The target is a type II toxin-antitoxin system death-on-curing family toxin from Francisella, possibly just one domain of it.

Target sequence: MILELIKTFSYTWFSLQSYDEQKFPKTDTTSDIDISIKNLYQDLQQLKADLINKKEANPLFAQEKSKGNLESIVNNVFQNVFGQELYPSVEEKSAHLLYFIIKNHPFNDGNKRSGAFAFIWLLQKF

Starting nanobody, numbered sequentially along the chain: QVQLVETGGGLVQPGGSLRLSCTASGFNFRIMIMTWYRQAPGKQRELVAVITPDGDITNYTDSVRGRFTISRDNTKNMVYLQMNSLKPEDTAVYYCNVLNRNSWGQGTQVTVSS

Co-folded model of the target and the binder:
């Protein structure tokens, strides 16, 4: 599990470098979570297209099993309850985004690679 | 159709215990933050407890911390609230829900009195 995640992370990082080195737009407001979810989904679909061109994925990659699965996981990671963030640091948020994608399998395929992508994606926003 | 059915309420003496259950259906339960709310007569509904999808984080309103324990069973689509050391101030209708959802079930009545 961990070694496979490290390998997937390294591969995803190389794909991100060809996709957009540090060109991810920073979110200007933390209250605009819906735009951030849309941006994550769009960037994930671009990764899918690149992997399909390299013959390393198929159309099921990063396809949600049910509409709203990714949104729910992202919303959970950014939640505040009783006046406190559930996951206060960017590191905790990114780690849990990765964890929930891998554990809960929101996609028909590519959950490990999509999780690694989302992890790096979120870290690069800060 | 989201359905949440609360059970386990009743009449109990101060200092007593109750265990509430919530059966969930019609949604992807295992990825949702689940909650218990309560509403005392004449008061606004208030959040009591929260639990993350994998149960790694729980939190409580101050008035119940240390006395109430939220838990979940993702294989049964169940949420629980163990209520210990009950006080008359805990008298309310208790509701389970998905966090930030604004539709409610019937709830379960908890009454703490001598």

All structures and effects below are computed predictions, and none has been checked at the bench.

The first candidate combines R to S at position 30, M to A at position 32 and I to T at position 33, all in CDR1. Compared with the starting nanobody, our initial reference, it is predicted to reduce affinity sharply. In the reference, binder M32 rests on target S72 and binder I33 on target N76 and Q79, while binder R30 only grazes target K103 and N104. The candidate has no reliable pose. Smaller side chains may leave this surface poorly covered, but no single mutation can be blamed.

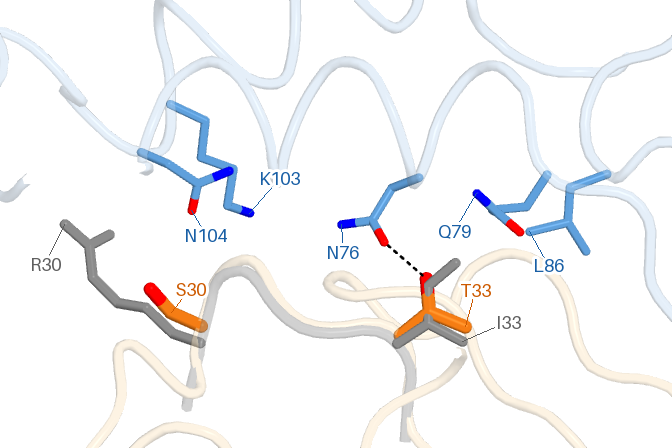
I to T at position 33 and R to S at position 30 near target N76, Q79, K103 and N104, with old side chains gray, new ones orange and target residues blue. Here and below, any dashes link polar atoms that lie close in one sampled model; the discussion ignores those that don't recur across predictions.

Next come T to K at position 52 and N to K at position 59, both in CDR2: probably a much worse binder, according to the prediction. The original residues lie against target L86 and F82 respectively, and no dependable complex emerges once they are replaced. Long, charged lysines plausibly fit badly against these hydrophobic side chains.

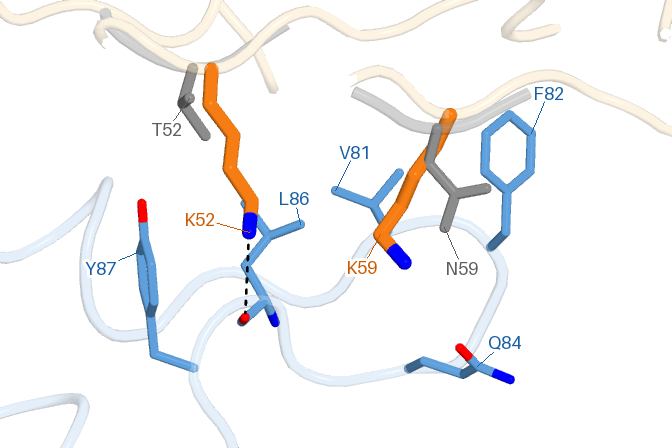
N to K at position 59 and T to K at position 52, with target F82, L86 and Y87.

Carrying V to F at position 50, the binder is expected to attach less firmly. This CDR2 valine sits against target V81 and F82, and with phenylalanine the pose becomes uncertain. Both residues are hydrophobic, so I suspect the ring is simply too bulky here.

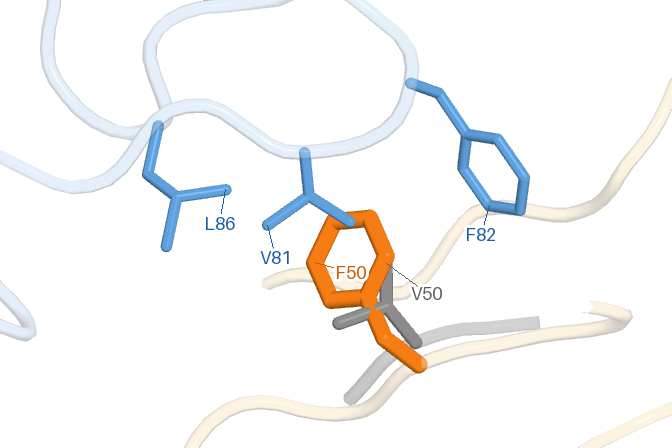
V to F at position 50, beside target V81, F82 and L86.

Pairing I to N at position 33 with T to M at position 52 is predicted to lower affinity greatly. Binder I33 covers target N76 and Q79, and binder T52 meets target L86. Asparagine might seem a natural partner for those amides, but it offers less nonpolar surface, and methionine needs more room than threonine. Without a credible pose, either explanation is a guess.

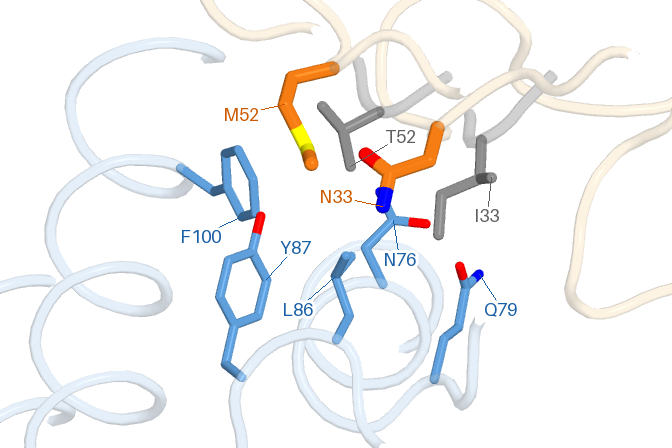
I to N at position 33 and T to M at position 52, with target N76, Q79 and L86.

Now take I to L at position 33, I to W at position 57 and N to Y at position 59: likely a far weaker binder in the model. Besides the contacts at 33, the reference has CDR2's I57 on target L86 and Y87, and its N59 on target F82. The candidate cannot be placed with confidence. The added rings could crowd that target loop, though the leucine may matter as much.

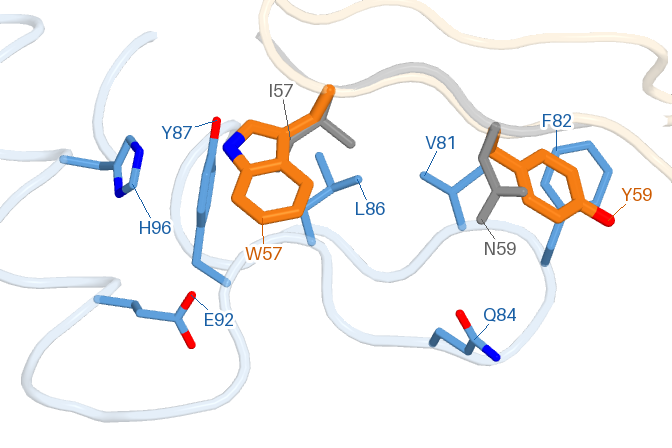
I to W at position 57 and N to Y at position 59, overlaid on the reference pose near target F82, L86 and Y87.

With D to Q at position 56 and L to I at position 99, the binder is predicted to hold on more firmly. In CDR2, D56 only brushes target Y87 and H96, and its replacement has no consistent contact. In CDR3, isoleucine leans on target Q79 just as leucine does. The contacts therefore don't explain the gain. Both mutations go into the new reference.

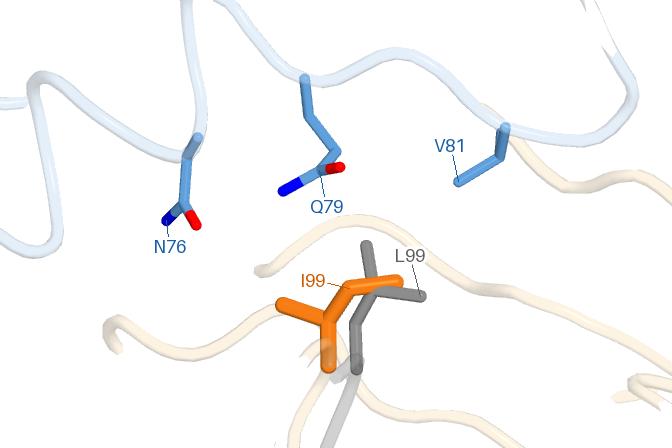
L to I at position 99, with target N76, Q79 and V81.

The combination of I to V at position 31, T to D at position 52 and I to F at position 99 is predicted to cut affinity steeply. CDR1's I31 nestles against target N69, S72 and N104, and its backbone hydrogen-bonds to target N76. Binder T52 skims target L86 and Y87, and binder I99 meets target Q79. No trustworthy pose remains. Trimming 31, putting a charge beside nonpolar groups and enlarging 99 are all possible causes.

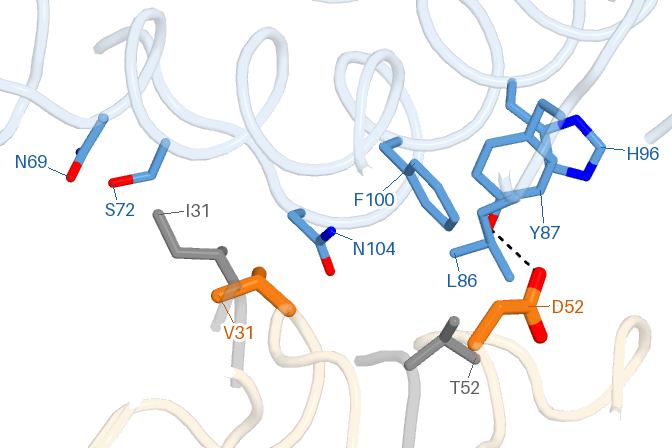
I to V at position 31 and T to D at position 52, with target N69, S72, N104, L86 and Y87.

Another candidate has R to S at position 30, I to F at position 57 and N to S at position 59: probably a worse binder, as modelled. Binder S30 still grazes target N104, binder S59 keeps target F82, and position 57 trades target Y87 for L86. Binder D54 gains a hydrogen bond to target Y99 but leaves target F100, and binder V50 leaves target F82. The lost aromatic packing may outweigh the new bond.

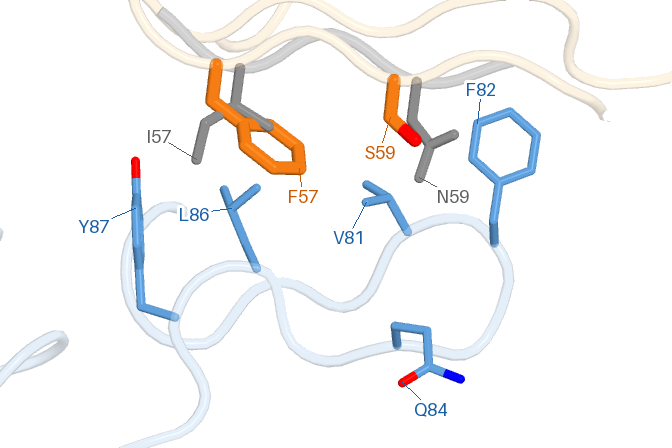
I to F at position 57 and N to S at position 59, with target F82, L86 and Y87.

Given D to E at position 54, the binder is expected to grip less firmly. The CDR2 aspartate lies against both Y99 and F100 of the target, whereas glutamate keeps only Y99. The charge is unchanged, so in this version of the loop the longer side chain seems to give up packing for nothing in return.

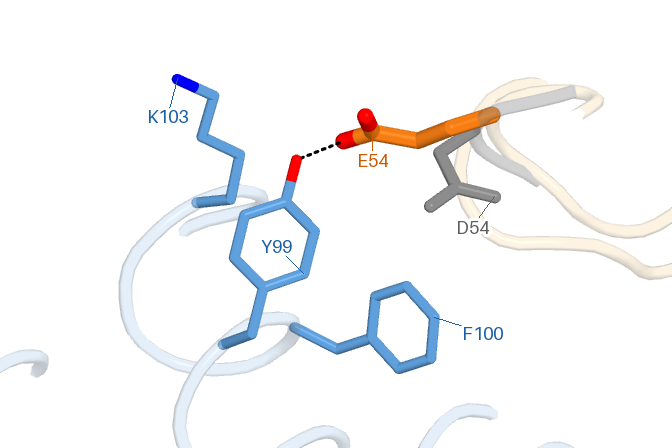
D to E at position 54, with target Y99, F100 and K103.

On its own, I to L at position 33 is predicted to weaken binding greatly relative to the reference. Isoleucine sits on target N76 and Q79, while leucine yields no convincing complex. The two are isomers, which suggests that shape, particularly isoleucine's branch close to the backbone, matters beyond hydrophobicity. Threonine branches there too, but is smaller and polar.

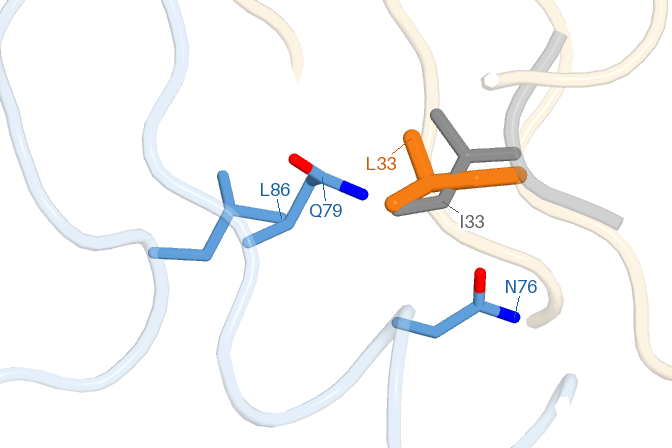
I to L at position 33, with target N76, Q79 and L86.

Then there are R to K at position 30, G to A at position 55 and I to K at position 57: probably a better binder, the model says. Binder K57 keeps isoleucine's contact with target Y87, and adds a hydrogen bond to the backbone of target L86 and a salt bridge to target E92. Lysine suits such a spot, since its hydrocarbon stem can pack while its tip reaches polar partners.

Binder K30 hardly touches target N104, position 55 in CDR2 has no stable contact either way, and binder V50 slips off target F82. K57 is the likeliest contributor, though it is not isolated. All three mutations join the reference.

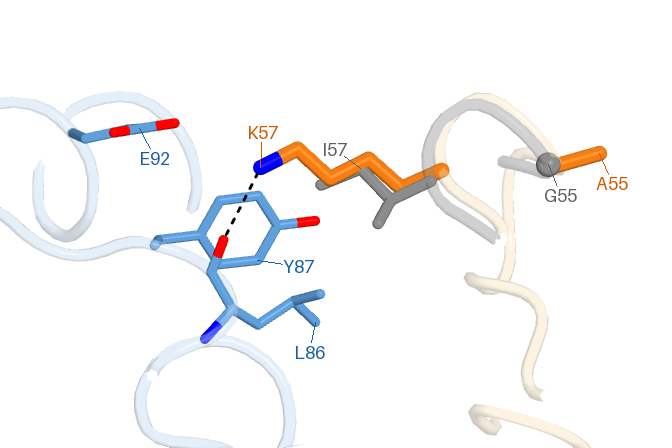
I to K at position 57 and G to A at position 55, with target L86, Y87 and E92.

Bearing T to R at position 52, N to H at position 59 and I to L at position 99, the binder is predicted to attach far less firmly. The old residues meet target L86, F82 and Q79 respectively, and the new ones give no reliable pose. Leucine at 99 is compatible with the starting complex, so suspicion falls more on the bulkier CDR2 residues.

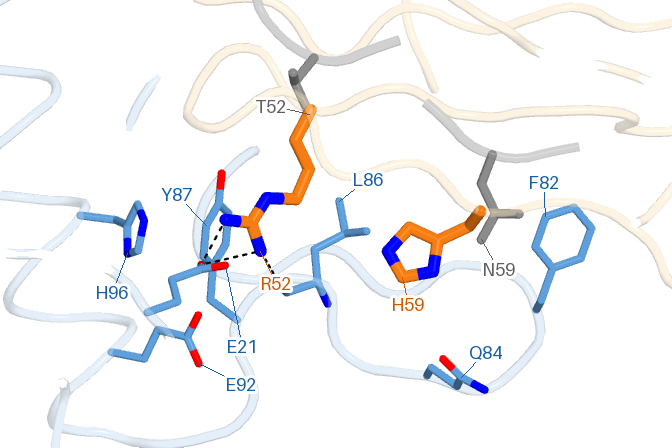
T to R at position 52 and N to H at position 59, with target F82, L86 and Y87.

Reverting K to R at position 30 is predicted to leave affinity about the same. Either residue makes only glancing contact with target N104, so this position probably contributes little to the earlier gain. The reference keeps lysine.

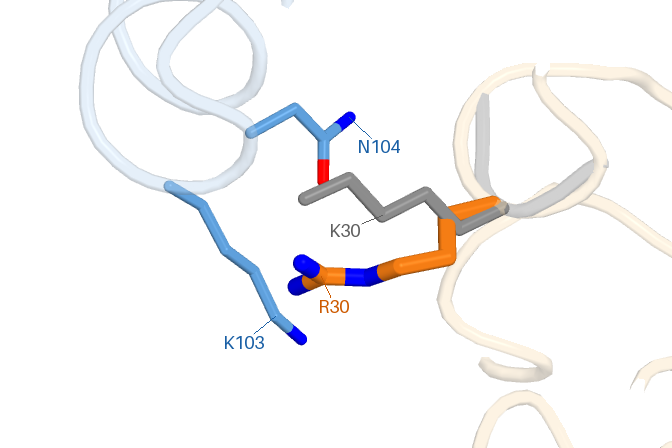
K to R at position 30, near target K103 and N104.

Consider P to E at position 53 with D to S at position 54: by prediction, probably a much poorer binder. CDR2's P53 just brushes target N76, and glutamate instead lies against target F100. Binder S54 gives up the aspartate's packing on target Y99 and F100 and merely skims target K103. Losing proline's rigidity, or the acid's fit at 54, could account for the drop.

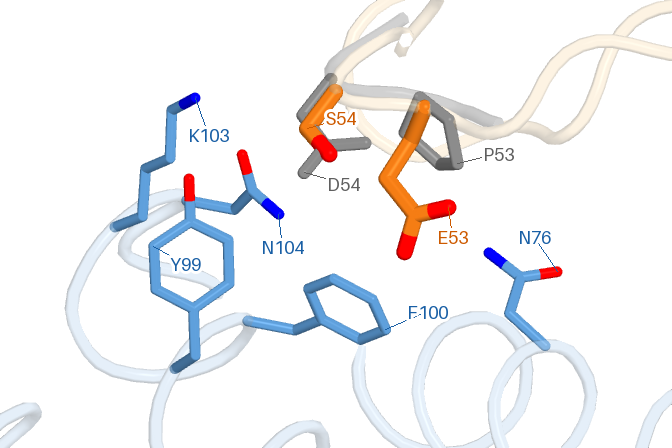
P to E at position 53 and D to S at position 54, with target N76, Y99, F100 and K103.

Carrying I to A at position 31 and V to L at position 50, the binder is expected to hold much less firmly. The reference has I31 against target N69 and N104, and V50 against target V81. The candidate's pose is unresolved. Alanine removes most of the packing surface at 31, and leucine may overfill 50, as phenylalanine seems to.

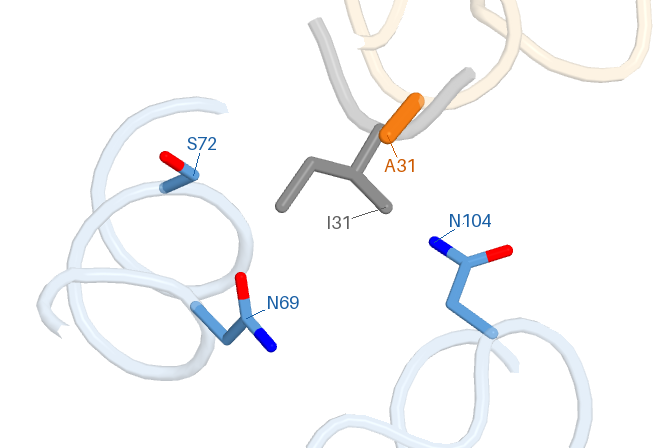
I to A at position 31, with target N69, S72 and N104.

D to E at position 54, tried on the current reference, is predicted to enhance affinity. Glutamate again keeps target Y99 and leaves F100, but now it also lies against target K103 and hydrogen-bonds to target N104. Binder Q56 comes into play, packing against target Y87 and hydrogen-bonding to both Y87 and H96. Binder M32 and T52 lose their packing on target S72 and L86.

The same mutation is unfavorable before K30, A55 and K57 are present. Perhaps the CDR2 changes reposition the loop so that the longer acid finds partners. E54 enters the reference.

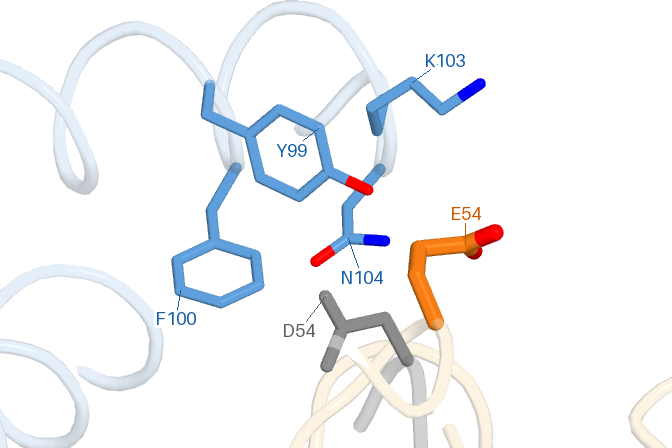
D to E at position 54, with target Y99, F100, K103 and N104.

Next are I to A at position 31, K to E at position 57 and N to S at position 100: likely far weaker binding, as computed. No dependable pose is found. Binder I31 loses its bulk against target N69, S72 and N104, while glutamate cannot donate lysine's hydrogen bond to the target L86 backbone and may be repelled by target E92. CDR3's N100 only grazes target Q79, making it a lesser suspect.

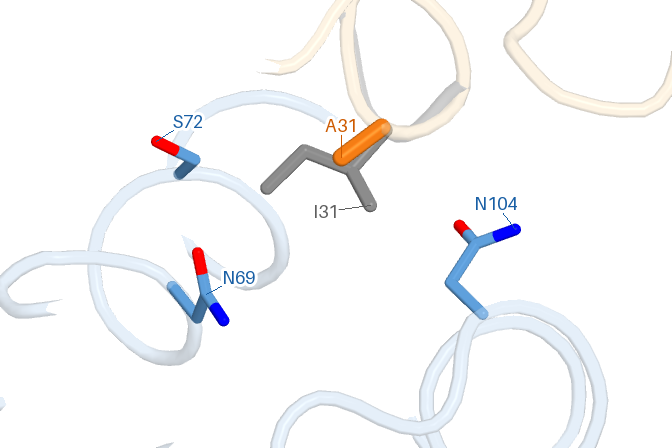
I to A at position 31, overlaid on the reference pose with target N69, S72 and N104.

With I to V at position 31, T to I at position 52 and N to T at position 100, the binder is predicted to attach much less firmly. Again the pose is uncertain. Binder T52 only skims target L86, Y87 and F100, and binder N100 only skims target Q79. That makes the shortened I31 a natural suspect, but threonine may also help shape CDR2.

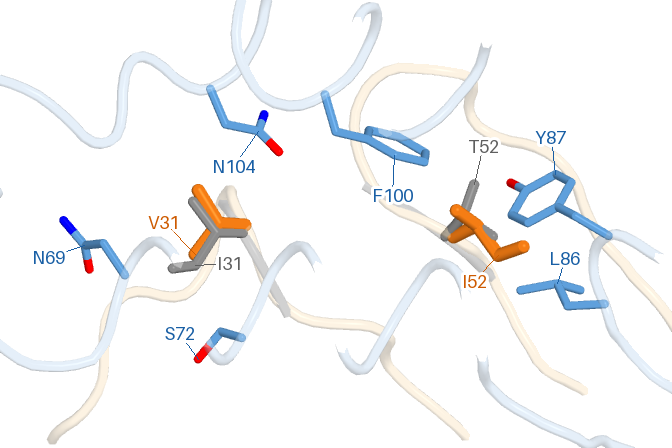
I to V at position 31 and T to I at position 52, overlaid on the reference pose with target N69, S72, N104 and L86.

Combining N to D at position 59 with I to Q at position 99 is predicted to reduce affinity greatly. Binder D59 stays on target F82, now with a charge against the ring. Binder Q99 swaps packing on target Q79 for hydrogen bonds to target N76 and the S72 backbone, and binder M32, I33 and L47 gain contacts too. However, binder E54 loses target Y99 and its bond to N104, and binder Q56 stops packing on target Y87. The new bonds appear to come at CDR2's expense.

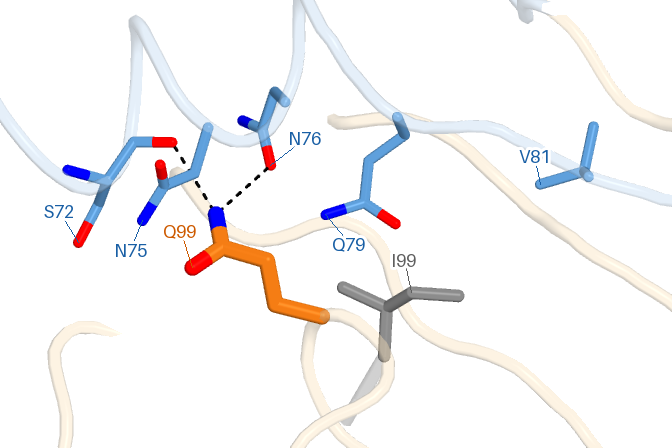
I to Q at position 99, with target S72, N76 and Q79.

The best design overall carries K30, E54, A55, Q56, K57 and I99. It is predicted to bind far better than the start, with a confidently modelled interface.

Final sequence: QVQLVETGGGLVQPGGSLRLSCTASGFNFKIMIMTWYRQAPGKQRELVAVITPEAQKTNYTDSVRGRFTISRDNTKNMVYLQMNSLKPEDTAVYYCNVINRNSWGQGTQVTVSS

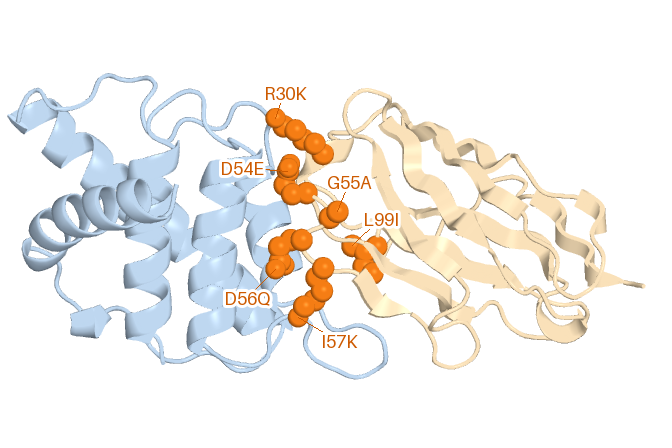
The final complex, with the target pale blue, the binder pale orange and side chains that differ from the start as orange spheres.

For this target, the predictions favor branched hydrophobic side chains against the polar surface around target N69, S72, N76 and Q79. That means isoleucine at binder positions 31, 33 and 99, with the evidence firmest at 33, where even leucine is costly. Binder N28 adds a hydrogen bond to target N69. Target V81 and F82 are best met by compact V50 and neutral N59, alongside the framework's L47 and T61.

In CDR2, the predictions favor long polar side chains that both pack and hydrogen-bond: K57 at target L86 and Y87, Q56 across target Y87, H96, Y99 and F100, and E54 at target Y99, K103 and N104. E54 helps only in the updated background, and K57's salt bridge does not persist in the final model. Binder P53 rests on target F100, and position 30 accepts either lysine or arginine.

They argue against extra bulk at binder position 50, and against new hydrogen bonds that cost CDR2 its aromatic contacts. Shrinking I31 or replacing T52 or N59 also accompanies weaker predicted binding every time, although those mutations are only ever seen in combination with others.